# Designing a minibinder against a PEP-CTERM protein

The target is a PEP-CTERM protein-sorting domain-containing protein from Oxalobacteraceae.

Target sequence: MKLKSFAAGAVLAVASFGAFAAGTTKDLGTLDSTGFDSVSEGSAKYGANVSFLDTWTFTIDVPSATSFGAQQTFAAPAGAITGFGGELVGVGTFGPAVTTGSTQNLSWAGSLGAGTYTVHIWGTTVLKNTTYTATVSALPVPEPTTYGMMLGGLALVGAVAARRKKA

Starting binder sequence: DNDDYENMKLLMDAMYYYVVKSESEFTSFVKKYGKKSILKLLEDAKEFLQDVINDIDDKDIRAMANFYKNMSSSMINVVKEID

The two are predicted to dock like this:
Amino acid sequence: MKLKSFAAGAVLAVASFGAFAAGTTKDLGTLDSTGFDSVSEGSAKYGANVSFLDTWTFTIDVPSATSFGAQQTFAAPAGAITGFGGELVGVGTFGPAVTTGSTQNLSWAGSLGAGTYTVHIWGTTVLKNTTYTATVSALPVPEPTTYGMMLGGLALVGAVAARRKKA
Amino acid sequence: DNDDYENMKLLMDAMYYYVVKSESEFTSFVKKYGKKSILKLLEDAKEFLQDVINDIDDKDIRAMANFYKNMSSSMINVVKEID
């Protein structure tokens, strides 16, 4: 880990717990070892101008290629969460939130060993009734099964996309 | 067509190196193919996968597309830092 990333994570963790008025802790459960697995759950519904710090936990039962994402969809640009950020505790911070159309996304992906992980997601809402969806996904990484699953997954997505274009 | 197949194969190889191989092996892979080429591949993959997410109603397909999109996004952040 780079010093800048570690220092930013440590500072945010301390300041975030002291600065936020709201937040929940939710467990997404265990991602199983038999293939691609994906679990989603909605955040609490927050009022306007709420600064939140949410805690999400999940468990990886075998080493896996893992993705965690938080997605918010808004009706108008004013509805976007401000300062929308996150970290995978002890591993790294999420990349900056990316806005595409009316959707705002945070994500992290990489290899994780077996264990229980903690994610912090934070931000400040603007409009009432603001919520986001957290999603964790995992694909076990024993060779050569991992290569076959990656090839199969990408091929399936590509084939579906090709059929939709034709139709 | 052949270009789409070659790009899918290169994407799969890049993701395999990112997830399975060591950091130094991934760095060597990126340098072999060229940083700019790998970044373009990953950015193009993100766009394609977002189109799948937007256009396909099947929840399992959308979850898979989102997984690969998030992987591409994280890889872009890492590749940008390679000297």

All structures and binding effects described here come from computation, not from measurement.

## The target's helix and sheet

Is predicted binding tighter or looser after I56E/M64I/N70E? Looser, so the starting design remains the running best. The binder's loop residue Ile56 lies against Val160 and Arg164 of the target's helix, whereas Glu56 only grazes Val160. In binder helix 4, Ile64 keeps methionine's partners, and Glu70 hydrogen-bonds to target Ser107 where asparagine bonded to Ser67. Lost nonpolar packing at position 56 is a plausible cause, though this round does not isolate it.

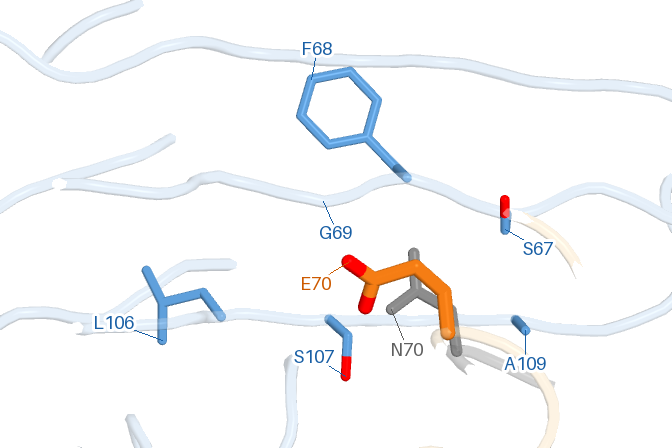
N70E near target Ser67 and Ser107, with the old side chain gray, the new one orange and target residues blue. In every panel, a dashed line is a polar contact in that particular model; only those that persist from model to model count as bonds in the text.

Would the binder be expected to bind better or worse after M8I/I56V/N70G? Much worse, and the substitutions are dropped. The original side chains reach target Leu154, Val160 and Arg164 on the helix, and Ser67 and Ser107 on the sheet. The variant cannot be placed reliably on the target, so there are no new contacts to explain the loss.

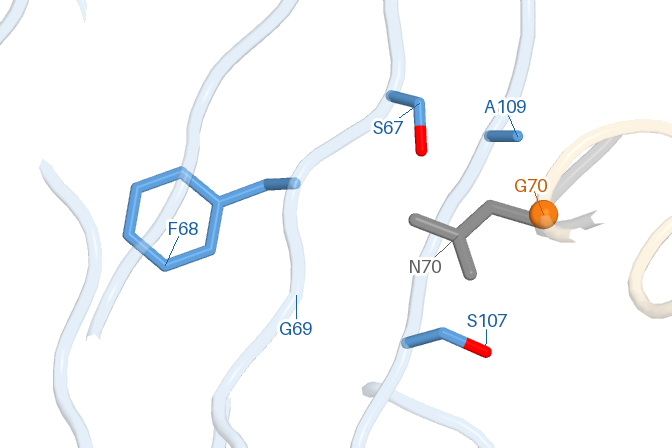
N70G, shown with target Ser67, Ser107 and Ala109.

Would K46V/S74T/N77E strengthen the modelled grip? Yes, and this becomes the running best. Binder Thr74 keeps serine's hydrogen bond to the backbone of target Ala109 and adds a methyl group, which may fit the strand more snugly. Glu77 rests on target Pro96, where asparagine only brushed Gly95. Position 46 makes no lasting target contact either way. The gain belongs to the substitutions as a set.

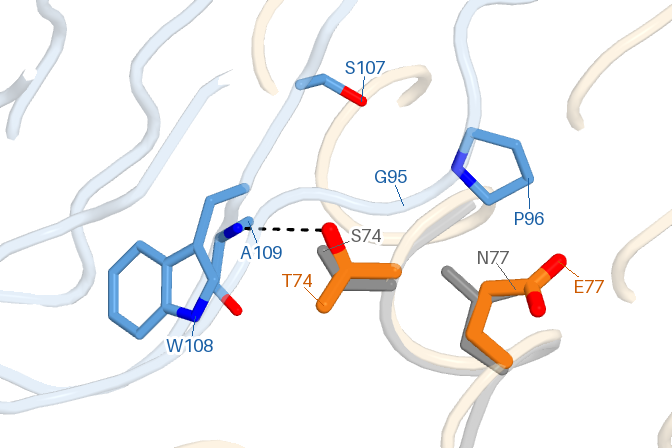
S74T and N77E beside target Gly95, Pro96, Trp108 and Ala109.

Would ordering M12I/K69F give you a better binder, by prediction? Yes, a far better one, and both substitutions carry forward. In binder helix 1, Ile12 sits among the same target residues as methionine did: Tyr147, Met150, Leu151 and Leu154. Its branched, less flexible side chain may suit this greasy patch. In helix 4, Phe69 lies against target Asn105, which lysine hardly reached, perhaps because a ring offers the amide a broad face.

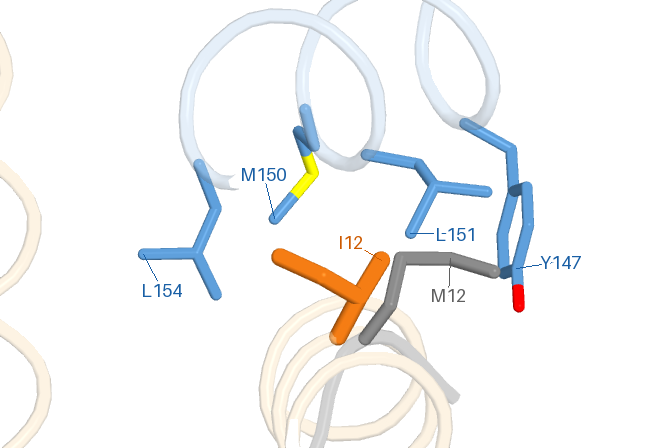
M12I among target Tyr147, Met150, Leu151 and Leu154.

Does D13E/F69K/T74S reduce predicted affinity? Yes, sharply, so the running best stands. Binder Asp13 hydrogen-bonds to target Tyr147, but the longer glutamate scarcely meets it. Lys69 gives up the packing against target Asn105, and Ser74 keeps its bond to Ala109 but loses Trp108. Since Ile12 is still present, it evidently cannot sustain the earlier gains alone.

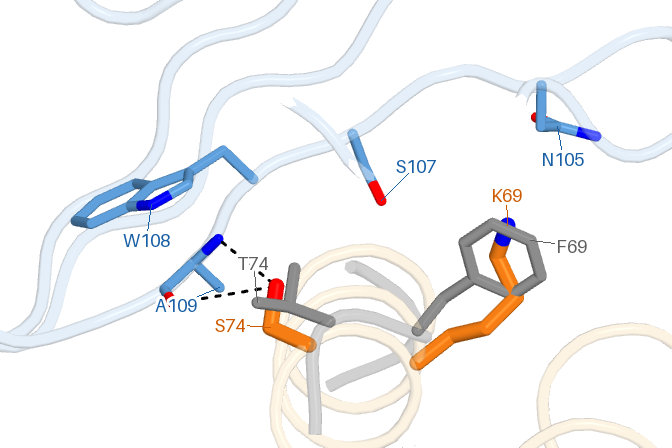
T74S and F69K with target Asn105, Trp108 and Ala109.

Tighter or looser computed binding after I12F/I56V/F67V? Far looser, and nothing is kept. No dependable bound arrangement emerges, so only the old contacts offer clues. Phenylalanine may crowd the patch that Ile12 occupies, while valine may be too small to replace binder Phe67, which spans target Phe36, Ala65, Ser67 and Ser137.

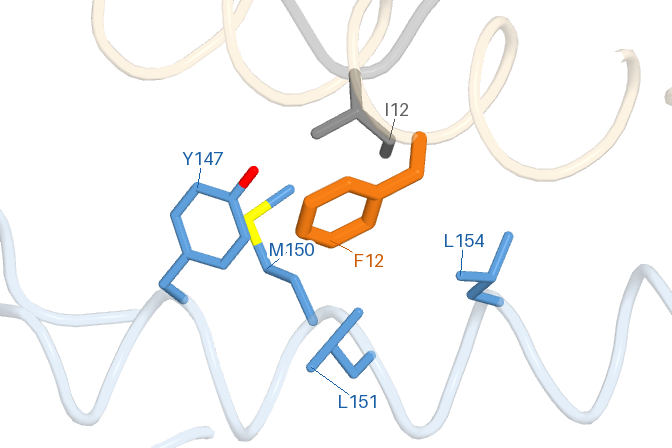
I12F, shown with target Tyr147, Met150, Leu151 and Leu154.

## Polar contacts along the strands

Should you expect better or worse binding after Y18H/Q50R/N54D? Worse, so these are set aside. Binder His18 preserves tyrosine's hydrogen bond to the backbone of target Ala109 but loses its packing against Ala109 and Gly110. Arg50 still bonds to target Asn105 and trades Thr103 for a bond to Thr100, while Asp54 only skims Gln71. The new hydrogen bond apparently does not repay the lost packing.

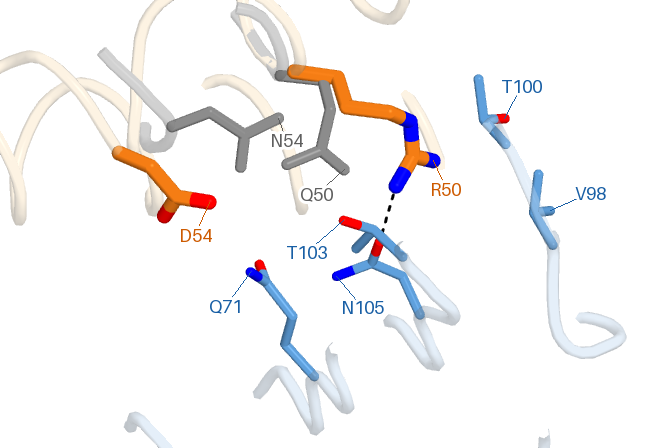
Q50R and N54D near target Gln71, Thr100, Thr103 and Asn105.

Would N66L/S73N strengthen the predicted hold on the target? No, binding stays roughly where it was, and the running best is unchanged. Binder Leu66 keeps target Thr135 and adds Gln71, while Asn73, like serine, makes only glancing contact. Touching more of this polar surface need not bring a gain.

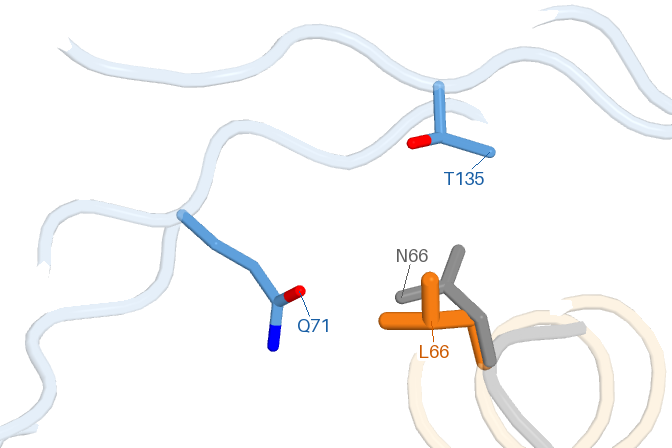
N66L beside target Gln71 and Thr135.

Is D13F/T74D predicted to give you a better binder than you have now? No, a much worse one, which is discarded. Binder Phe13 still leans on target Tyr147 but cannot hydrogen-bond to it. Asp74 retains threonine's contacts, though holding a charge against the strand may be costly. Nearby, binder Tyr18 and Val19 lose their hydrogen bonds to target Ala109 and Ser111, suggesting a wider disturbance.

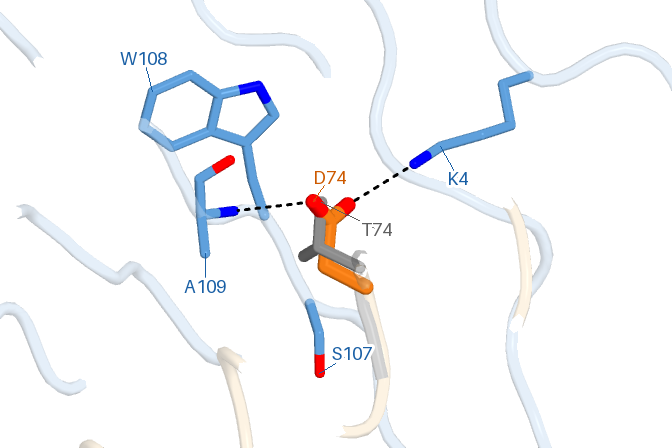
T74D with target Ser107, Trp108 and Ala109.

## The hydrophobic patches and their neighbours

Does I12E/F69M/T74G lower the computed affinity? Yes, by a lot, and the running best stays. Binder Glu12 brings a carboxylate into a nonpolar patch and loses target Tyr147 and Met150. Met69 only brushes target Gln71 and Asn105. Gly74 gives up both Trp108 and the bond to Ala109, and glycine also tends to destabilize helices. Any of these could contribute.

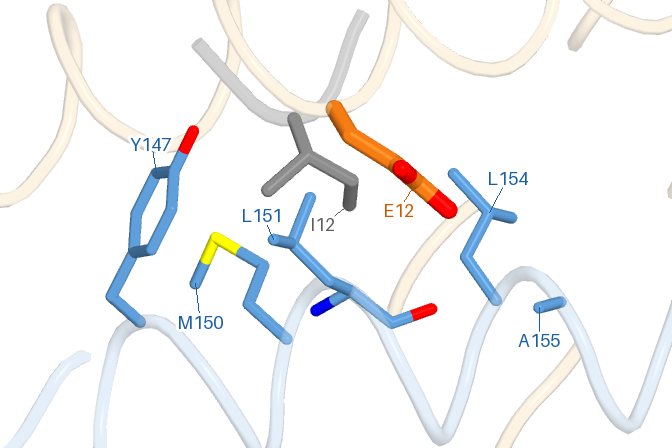
I12E with target Tyr147, Met150, Leu151 and Leu154.

Is modelled binding tighter or looser with N54E/F67W? Much looser, so neither is adopted. Binder Trp67 reaches target Leu139 and Met150 and bonds to the backbone of Ala65, but leaves Ser67. Elsewhere, binder Leu11, Ala63 and Asn66 lose target Leu154, Phe36 and Thr135, respectively. Position 54 had little contact to lose, so one reading is that the larger ring pushes other parts of the binder out of place.

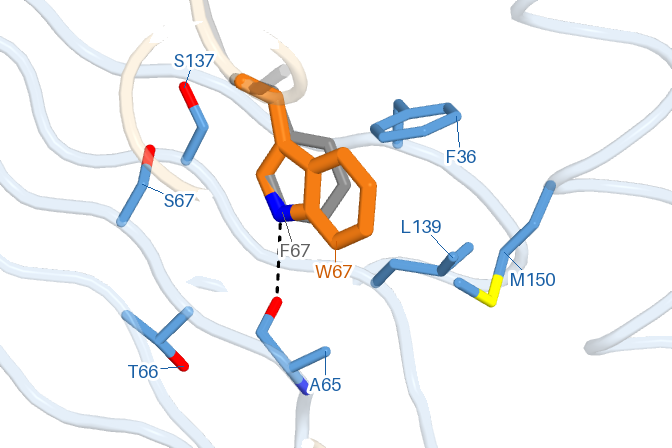
F67W among target Phe36, Ala65, Ser137, Leu139 and Met150.

Would predicted binding be better or worse after I12F/M64D/N70D? Worse, and the running best holds. Binder Phe12 loses target Tyr147 and Leu154. Met64 nestles against target Phe36, Gly153 and Leu156, a nonpolar surface that the short, charged aspartate hardly reaches. Asp70 gains a hydrogen bond to the backbone of target Gly69, seemingly too little compensation.

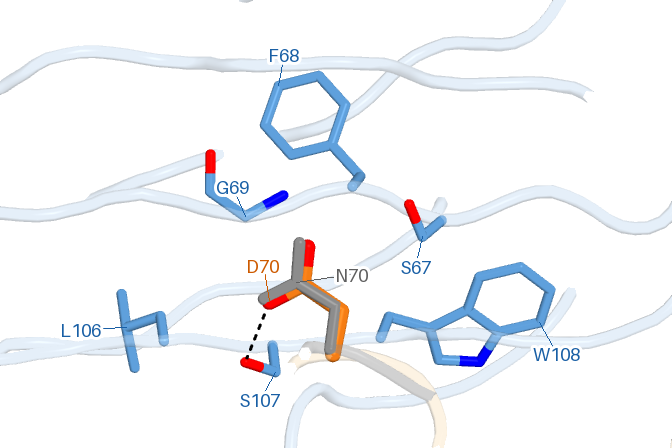
N70D near target Ser67, Gly69 and Ser107.

Would I12L/F67Y/S73M firm up the computed grip? No, it weakens the grip and is not kept. Binder Leu12 has isoleucine's partners, Tyr67 adds a bond to the backbone of target Ala65, and Met73 settles on Val98 and Ser107. These contacts do not explain the decline. A slight shift of helix 1 might, since binder Met8, Asp13 and Tyr16 lose packing against target Leu151, Tyr147 and Thr146.

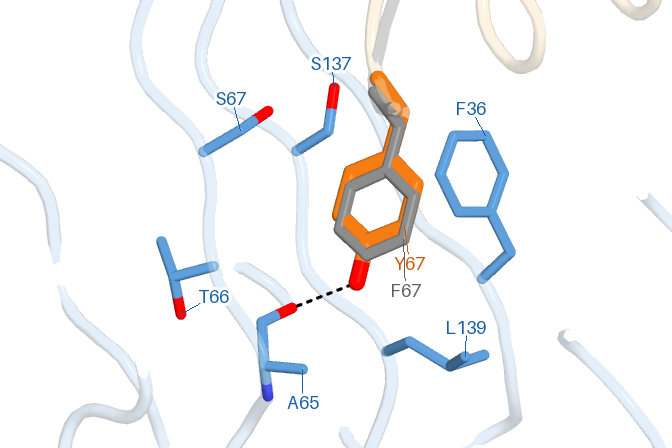
F67Y with target Phe36, Ala65, Thr66, Ser67 and Ser137.

## Binder helix 1 and target Asn105

Would you expect a better binder from ordering V19L/F69L? No, a worse one is predicted, so both are left behind. Binder Leu19 keeps its backbone bond to target Ser111 and adds Gly110 and Met150, although its neighbours Tyr16 and Val20 lose target Thr146 and Val141. Leu69 scarcely meets target Asn105, hinting that hydrophobicity alone does not replace a ring.

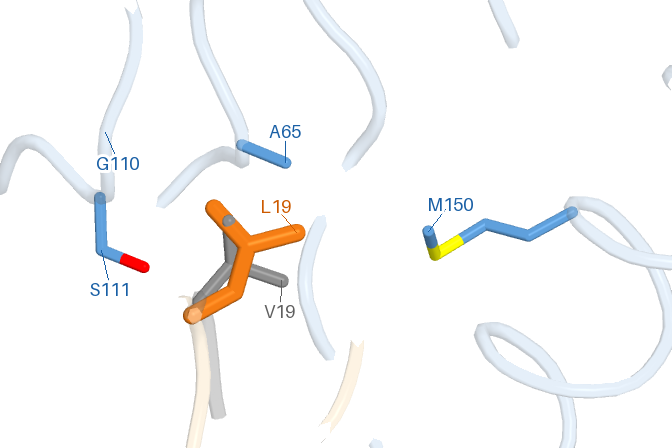
V19L beside target Ala65, Gly110, Ser111 and Met150.

Does M8D/D55E/F69Y reduce predicted affinity? No, affinity seems steady, and the running best is retained. Binder Tyr69 preserves the ring's contact with target Asn105 and adds a hydrogen bond. Asp8 keeps target Leu154 but loses Leu151 and Ala155, while position 55 remains at the fringe of Arg164. The substitutions may each be harmless, or a gain may offset a loss.

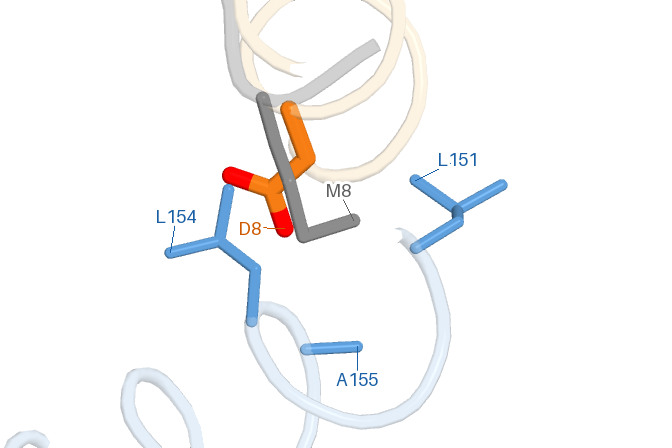
M8D near target Leu151, Leu154 and Ala155.

## What the target asks of a binder

The best design overall carries M12I/K46V/K69F/S74T/N77E. Its interface is modelled with confidence, and it is predicted to bind far better than the start.

Final binder sequence: DNDDYENMKLLIDAMYYYVVKSESEFTSFVKKYGKKSILKLLEDAVEFLQDVINDIDDKDIRAMANFYFNMSSTMIEVVKEID

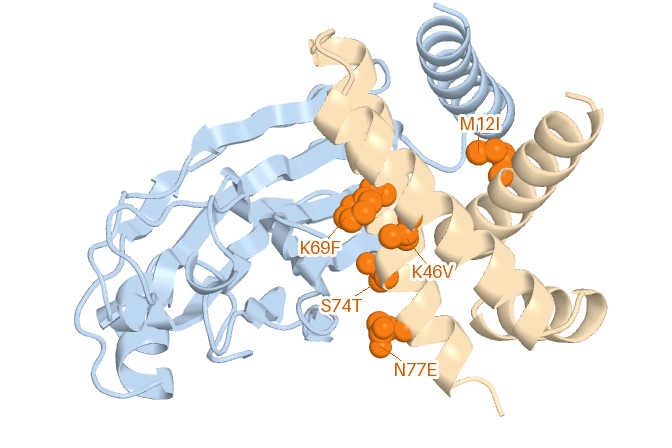
The whole final complex, with the target pale blue, the binder pale orange and side chains that differ from the start as orange spheres.

The predictions favor a binder that engages both the target's hydrophobic helix and its sheet. Every round changes several residues, so preferences at single positions are inferences. Along the helix, they favor nonpolar binder side chains: Ile12 against target Tyr147, Met150, Leu151 and Leu154, Ile56 against Val160, and Met64 between Phe36 and Gly153.

On the sheet, they favor binder Phe67 over target Ala65 and Ser137, an aromatic ring at position 69 against target Asn105, and binder Tyr18 and Thr74 to combine packing with hydrogen bonds to the backbone of target Ala109. Binder Asn70 and Glu77 also appear worth keeping.

The predictions disfavor designs with acidic residues at binder positions 12, 56, 64 or 74, glycine at 70 or 74, or a larger or smaller residue in place of Phe67. They also argue against gaining a hydrogen bond at the expense of existing packing.